# A minibinder along the edge strand of a UmuC domain

The starting design was a 65-residue minibinder, modelled against a UmuC domain-containing protein from Paracoccaceae.

Target sequence: MARWLLSIWLPRLASDVSLRGCPVEGPFALTLRASNAEQLHCLNEAASHAGLHRGMPLVDARAICPCLSTRPADPAREASALEALRRWASRYGPHAAKDGSDGLIVDVSGVPHLFGGEAELLADVEARLDRVEERDRRDAG

Starting binder: MEEFKILPIKDKNGNIVGYVILYKESKKSKFLIFLFKKLWEKYGNDPEKFEKAVDETLKKIKEKQ

In silico complex, binder last:
Amino acid sequence: MARWLLSIWLPRLASDVSLRGCPVEGPFALTLRASNAEQLHCLNEAASHAGLHRGMPLVDARAICPCLSTRPADPAREASALEALRRWASRYGPHAAKDGSDGLIVDVSGVPHLFGGEAELLADVEARLDRVEERDRRDAG
Amino acid sequence: MEEFKILPIKDKNGNIVGYVILYKESKKSKFLIFLFKKLWEKYGNDPEKFEKAVDETLKKIKEKQ
Repeated sequence: MARWLLSIWLPRLASDVSLRGCPVEGPFALTLRASNAEQLHCLNEAASHAGLHRGMPLVDARAICPCLSTRPADPAREASALEALRRWASRYGPHAAKDGSDGLIVDVSGVPHLFGGEAELLADVEARLDRVEERDRRDAG
Repeated sequence: MEEFKILPIKDKNGNIVGYVILYKESKKSKFLIFLFKKLWEKYGNDPEKFEKAVDETLKKIKEKQ
């Protein structure tokens, strides 16, 4: 029998966590050394609008966007943030699991009617996700 | 209920910070999510281009059925 799944995908999670702790204005990216080169690991929206993307070598990124602000990525901090979200997401069903480094999957078979339907379930996710991220920032800081 | 529904997560300023996807598990739906994420990486900085690319991709997949 096919399951119903709720996927929560946050493609800018790592950069959002970093910026909440120490805000900067303008294009921003986290960097990670891979294949003997510094590469962009996660970007904010401004950096994407400047034409940058994940996996781009840092030297190329600076040629395109000289004003780019960067920080080294912190994989342990990213994993901790995602684990906190995974624990929170278990409210929507059993066996909430990480999906890569930037998302979650929850089995929600039969769950939407408990919230009054699909729209109410999705609205609850959006509203409470914002509160979880605010609480995590305050507690960490 | 549709087998695949996507809603953006927006912050207080209306900026999209992520997506919530409700779907029935299948090979097709997993492939659609994979394609959605790939299209976002390519066009996600331009909401109009992204929406068009998603719509065209879904149309193309429906035609093969």

The binder's second strand ran alongside a target strand, with backbone hydrogen bonds from binder residues 19, 21, 23 and 25 to target Trp9, Ser7, Leu5 and Arg3. Side chains from both binder strands reached a target helix bearing Glu118, Leu122, Val125 and Leu129. The binder's first helix covered target Trp9, and the loop after it met target Ser48 and His49.

Every structure and outcome here was computed by a predictive model, and none was measured. At each step, a script edited the best binder so far, which we will call the template. Edited positions are always the binder's.

## Around the target's Trp9 and the paired strands

Binding was evaluated in step 1 for lysine 10 to arginine and tryptophan 40 to tyrosine, which together were predicted neither to help nor to hurt. Arg10 kept the backbone hydrogen bond to target Glu126. Tyr40 still lay against target Trp9 and Pro11, and traded packing with Arg12 for a hydrogen bond. Similar chemistry seemed to do a similar job, and the template stayed.

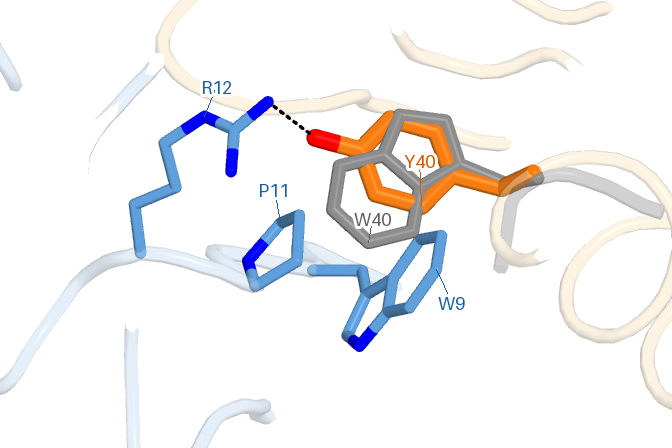
Tryptophan 40 to tyrosine beside target Trp9, Pro11 and Arg12, with the old side chain gray, the new one orange and target residues blue. These views use one predicted model apiece and draw its polar contacts as dashes; the discussion ignores those that don't recur across predictions.

The step 2 variant, with isoleucine 21 to valine, tyrosine 23 to arginine and glutamate 25 to tyrosine, was expected to bind on par with the template. Arg23 added a hydrogen bond to target Ser7, while Tyr25 gave up the salt bridge to target Arg3. The backbone pairing survived at all three positions, which may explain the tolerance. The edits were dropped.

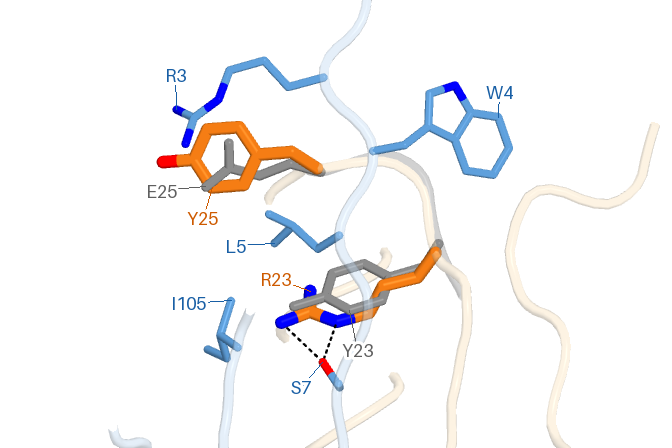
Tyrosine 23 to arginine and glutamate 25 to tyrosine, near target Arg3, Leu5 and Ser7.

Step 3 brought tyrosine 19 to leucine and tryptophan 40 to tyrosine. Predicted affinity improved, and this became the template. Leu19 kept both backbone pairing and side-chain contact with target Trp9, and Tyr40 again hydrogen-bonded to target Arg12. Binder Ile9, Asn15 and Val20 gained contacts with target Glu126, Glu45 and Ile8, respectively, while binder Phe36 left Trp9. Perhaps the smaller side chains let the binder settle differently. Step 1 points toward Leu19, but it was never tested alone.

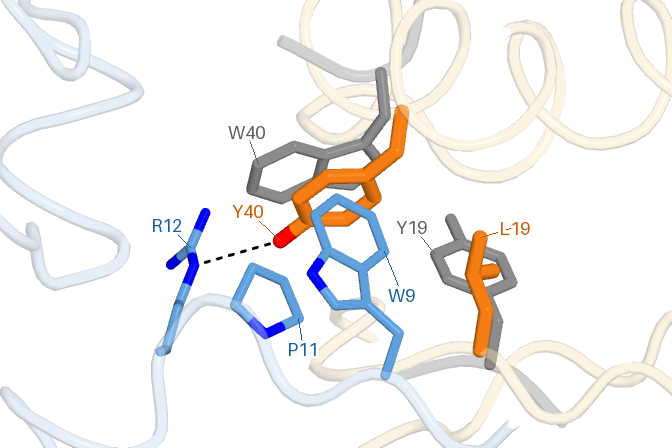
Tyrosine 19 to leucine and tryptophan 40 to tyrosine, with target Trp9, Pro11 and Arg12.

In step 4, isoleucine 21 to threonine and leucine 58 to isoleucine neither helped nor hurt modelled binding, and were not kept. Threonine, like isoleucine, is branched near the backbone and suits a strand, and it preserved the pairing with target Ser7. Position 58 made no lasting target contact with either side chain.

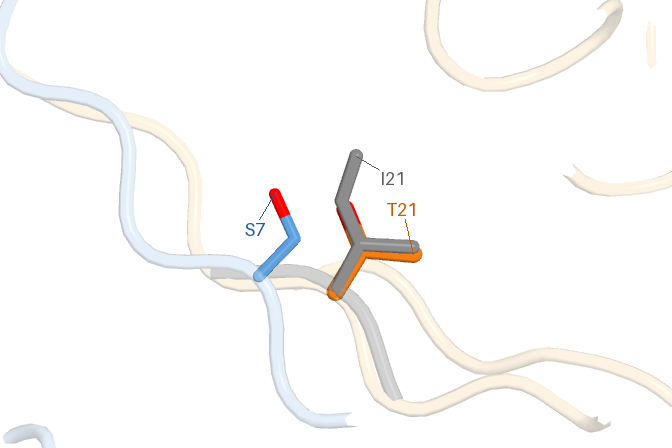
Isoleucine 21 to threonine opposite target Ser7.

## Between the target's strand and helix

With glutamate 2 to lysine and leucine 22 to phenylalanine, the step 5 variant was predicted to match the template, which remained in place. Leu22 had sat among target Trp4, Leu6, Glu118 and Leu121. The larger ring lost Leu121 but reached Val108, Pro112 and Leu122, so this largely hydrophobic pocket apparently had room for either. Position 2 lost only a glancing touch with target Trp4.

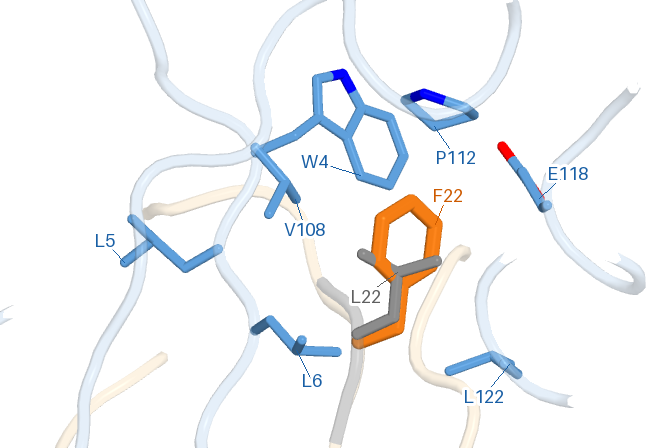
Leucine 22 to phenylalanine among target Trp4, Leu6, Val108, Pro112, Glu118 and Leu122.

Step 6 introduced lysine 5 to arginine and isoleucine 9 to tryptophan. Computed affinity held level, so the template stood. Arg5 retained the positive charge and the salt bridge to target Glu118. Trp9 of the binder kept target Leu129, exchanged Glu126 for Leu10 and Glu133, and hydrogen-bonded to Asp130. The wider reach brought no evident benefit.

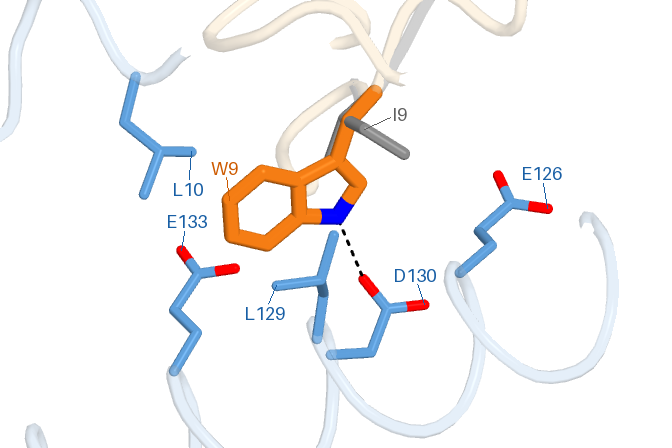
Isoleucine 9 to tryptophan near target Leu10, Glu126, Leu129, Asp130 and Glu133.

Evaluated in step 7, glutamate 2 to asparagine and lysine 24 to glycine made no real difference to predicted binding, and were set aside. Lys24 had rested against target Ala2 and Trp4, whereas glycine only brushed Arg3 and Trp4. Asn2 stayed peripheral. The lysine's side chain therefore looked dispensable here.

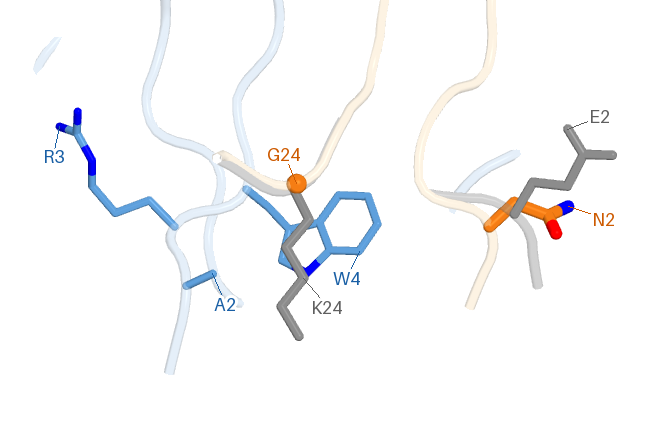
Lysine 24 to glycine and glutamate 2 to asparagine, beside target Ala2, Arg3 and Trp4.

The step 8 variant carried leucine 7 to phenylalanine, valine 20 to alanine and asparagine 45 to phenylalanine. It was expected to bind more weakly than the template and was discarded. Val20 had nestled against target Leu6, Ile8 and Val125, but alanine scarcely reached its neighbours. Phe7 lost target Glu126, and Phe45 could not reproduce the hydrogen bonds to target Ser48. An underfilled hydrophobic site is a plausible cause, though any of the edits could have contributed.

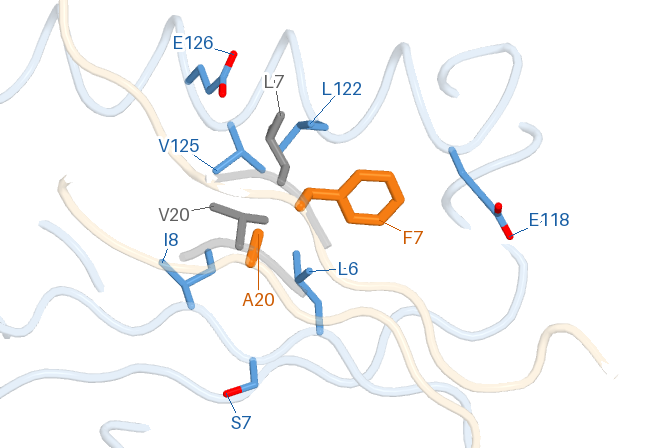
Valine 20 to alanine and leucine 7 to phenylalanine, with target Leu6, Ile8, Leu122, Val125 and Glu126.

Step 9 paired lysine 10 to arginine with leucine 22 to phenylalanine. Predicted affinity was maintained, and so was the template. Position 10 had no persistent target contact before or after. Phe22 repeated its contacts from step 5, reinforcing the impression that the ring fitted without adding much.

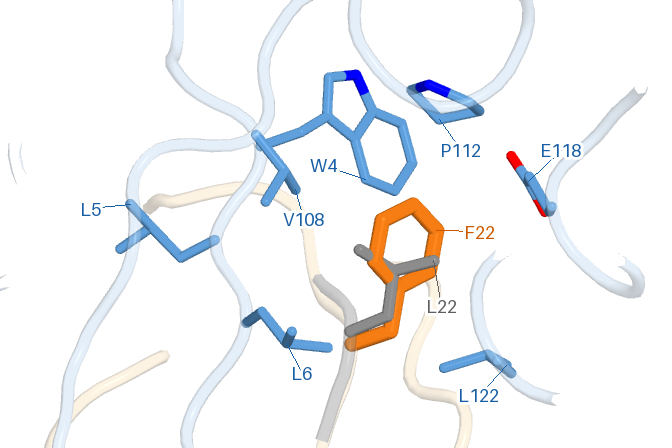
Leucine 22 to phenylalanine between target Trp4 and Leu6 and the nearby Val108, Pro112, Glu118 and Leu122.

## The central strand and the loop by His49

Step 10 tested valine 20 to leucine, isoleucine 21 to threonine and asparagine 45 to serine, which left modelled binding about the same and were not adopted. Leu20 lost target Leu6 but extended to Leu122 and Glu126, while binder Ile9 lost its hold on target Glu126 and Leu129. These changes may have offset each other. Thr21 kept its pairing, and Ser45 touched target Ser48 without the former hydrogen bonds.

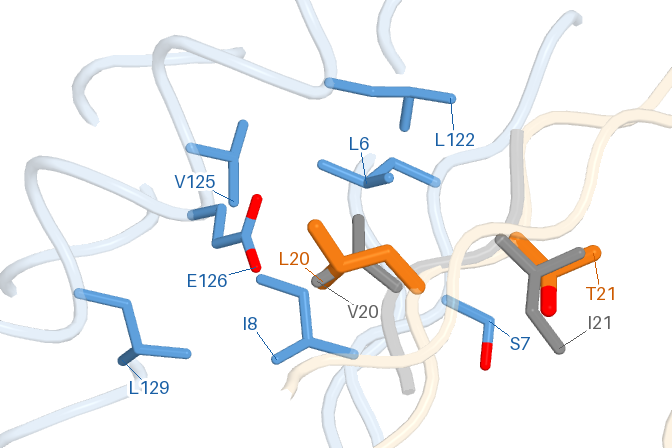
Valine 20 to leucine and isoleucine 21 to threonine, with target Leu6, Ser7, Ile8, Leu122, Val125 and Glu126.

The step 11 variant combined isoleucine 21 to threonine, phenylalanine 34 to glutamate and asparagine 45 to serine. It was predicted to bind more strongly and became the template. The contacts did not explain this. Thr21 paired as before, Ser45 lay against target Ser48 and His49 without asparagine's hydrogen bonds, and position 34 had no steady target partner. Glu34 was the only edit not already seen in a neutral variant, but it was never isolated.

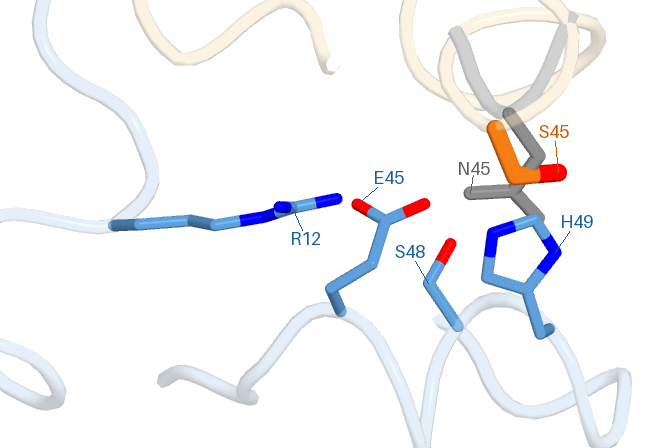
Asparagine 45 to serine near target Glu45, Ser48 and His49.

In step 12 came valine 20 to phenylalanine, leucine 22 to alanine and glutamate 41 to lysine. Predicted affinity fell sharply, and the edits were rejected. Ala22 withdrew from target Glu118, Leu121 and Leu122 and only grazed Trp4. Lys41 touched target Trp9 but lost the salt bridge to Arg54, whose charge it now shared. Phe20 kept target Ile8 and Val125 and added Leu6. The emptied pocket and reversed charge were the likeliest causes, though they could not be separated.

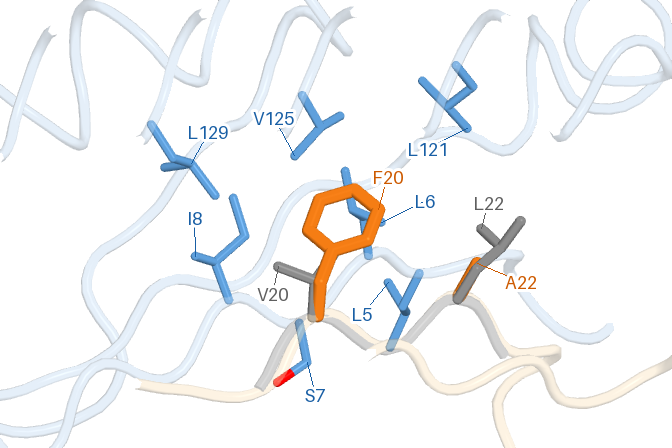
Valine 20 to phenylalanine and leucine 22 to alanine, among target Leu6, Ile8, Leu121 and Val125.

When step 13 evaluated leucine 7 to proline, tyrosine 23 to leucine and serine 45 to asparagine, they hurt predicted binding badly and were abandoned. Leu23 preserved its contacts with target Leu5, and Asn45 regained a hydrogen bond to target Ser48. Pro7 lost target Glu126, and binder Glu34 came close to the like-charged target Asp99. Proline lacks a backbone amide hydrogen and may have distorted the first strand, although it was not tried alone.

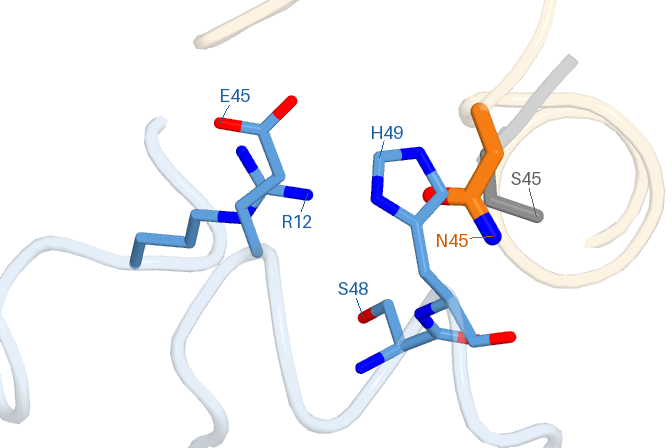
Serine 45 to asparagine near target Glu45, Ser48 and His49.

## Along the helix from Glu118 to Leu129

The step 14 variant, leucine 22 to lysine with lysine 24 to serine, was expected to bind less well than the template, which was retained. Lys22 formed a salt bridge with target Glu118 but lost Leu121 and Leu122. Ser24 made only faint contact, and binder Glu25 lost its backbone pairing with target Arg3. Since glycine had been tolerated at 24, the charge in the hydrophobic pocket seemed the more probable cause.

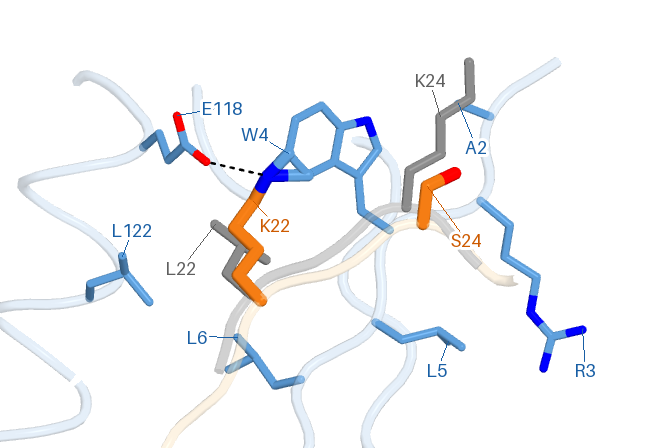
Leucine 22 to lysine and lysine 24 to serine, with target Ala2, Arg3, Trp4, Glu118 and Leu122.

Step 15 changed lysine 5 to arginine, isoleucine 16 to glutamate and threonine 21 to alanine. Computed affinity worsened, and none was kept. Arg5 held the salt bridge to target Glu118 but no longer packed against that residue or Leu122. Glu16 gained a backbone hydrogen bond to target Arg12, and Ala21 still paired with target Ser7. Arg5 had been tolerated earlier, and alanine's weaker preference for strands may have mattered, but the contacts singled out no cause.

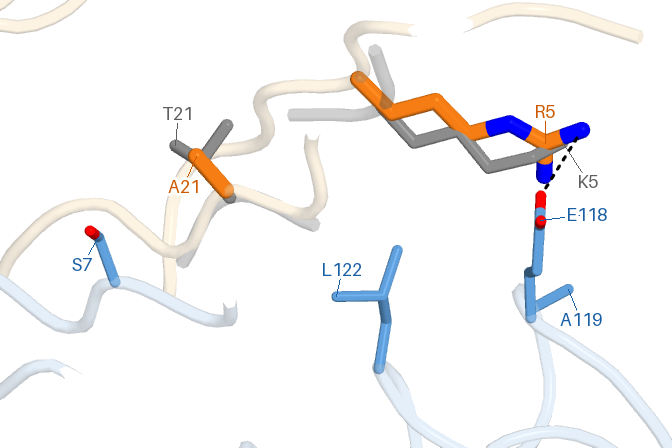
Lysine 5 to arginine and threonine 21 to alanine, with target Ser7, Glu118 and Leu122.

For step 16, glutamate 2 to serine, leucine 7 to arginine and valine 20 to leucine were predicted neither to help nor to hurt, leaving the template unchanged. Arginine's long stem stayed against target Leu122 and reached Ala123, while its tip formed a salt bridge with Glu126. Leu20 again extended to the target helix, and Ser2 remained marginal. Losses at binder Lys5, Ile9 and Leu22 may have cancelled those gains.

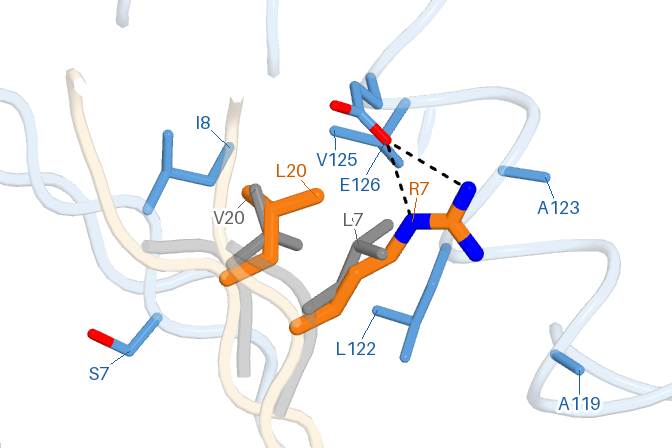
Valine 20 to leucine and leucine 7 to arginine, with target Ile8, Leu122, Ala123, Val125 and Glu126.

With glutamate 3 to aspartate and valine 20 to leucine, the step 17 variant was expected to bind about as well as the template, and did not replace it. Position 3 only skimmed target Trp4 either way. Leu20 gained target Leu122 and Glu126 while binder Ile9 lost Glu126 and Leu129, the same apparent trade as in step 10.

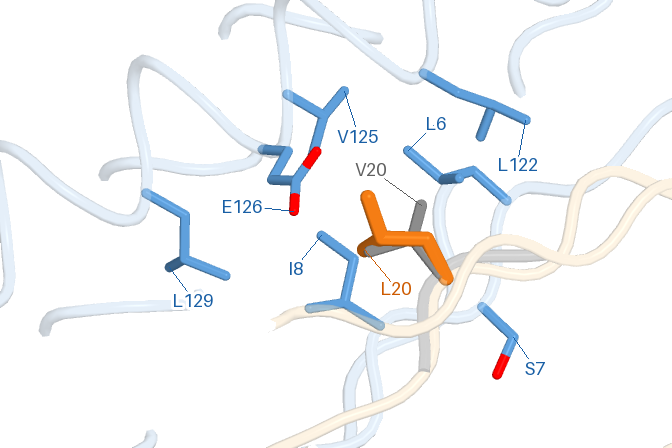
Valine 20 to leucine among target Ile8, Leu122, Val125, Glu126 and Leu129.

## The whole interface

The best design was the one from step 11, predicted to bind better than the start and with a confidently modelled interface. It carried Leu19 and Tyr40 from step 3, together with Thr21, Glu34 and Ser45.

Final binder: MEEFKILPIKDKNGNIVGLVTLYKESKKSKFLIELFKKLYEKYGSDPEKFEKAVDETLKKIKEKQ

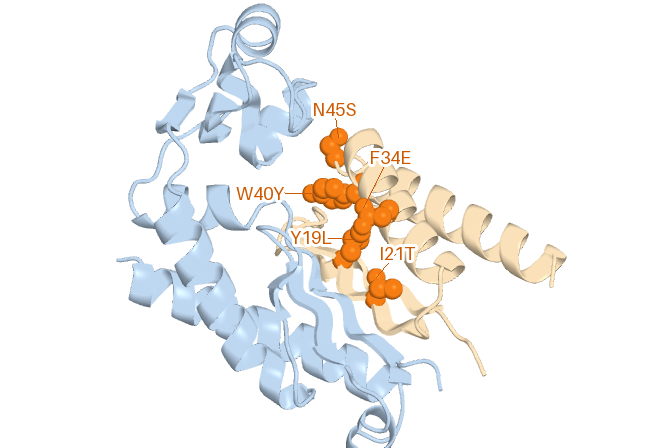
The final complex, with the target pale blue, the binder pale orange and side chains that differ from the start shown as orange spheres.

The predictions favored a binder that paired its backbone with the target's edge strand through positions 19, 21, 23 and 25. Side chains there could vary, with leucine preferred at 19 alongside Tyr40, and branched residues working at 21. Between the target's strand and helix, the predictions favored hydrophobic filling: valine or leucine at binder position 20, and leucine or phenylalanine at 22. On the first strand, the best design had a positive residue at 5 for target Glu118, leucine at 7 over target Leu122 (arginine was also tolerated), and isoleucine at 9 against target Leu129.

Around target Trp9, the favored arrangement had binder Tyr40 hydrogen-bonding to target Arg12, with binder Lys37 and Glu41 opposite target Asp99 and Arg54. A small polar residue sufficed at binder position 45. The choices to avoid, each seen only in combination with other edits, were alanine at 20, 21 or 22, lysine at 22 or 41, proline at 7, and possibly phenylalanine at 7 or 45. Extra contacts alone were no guarantee of stronger predicted binding.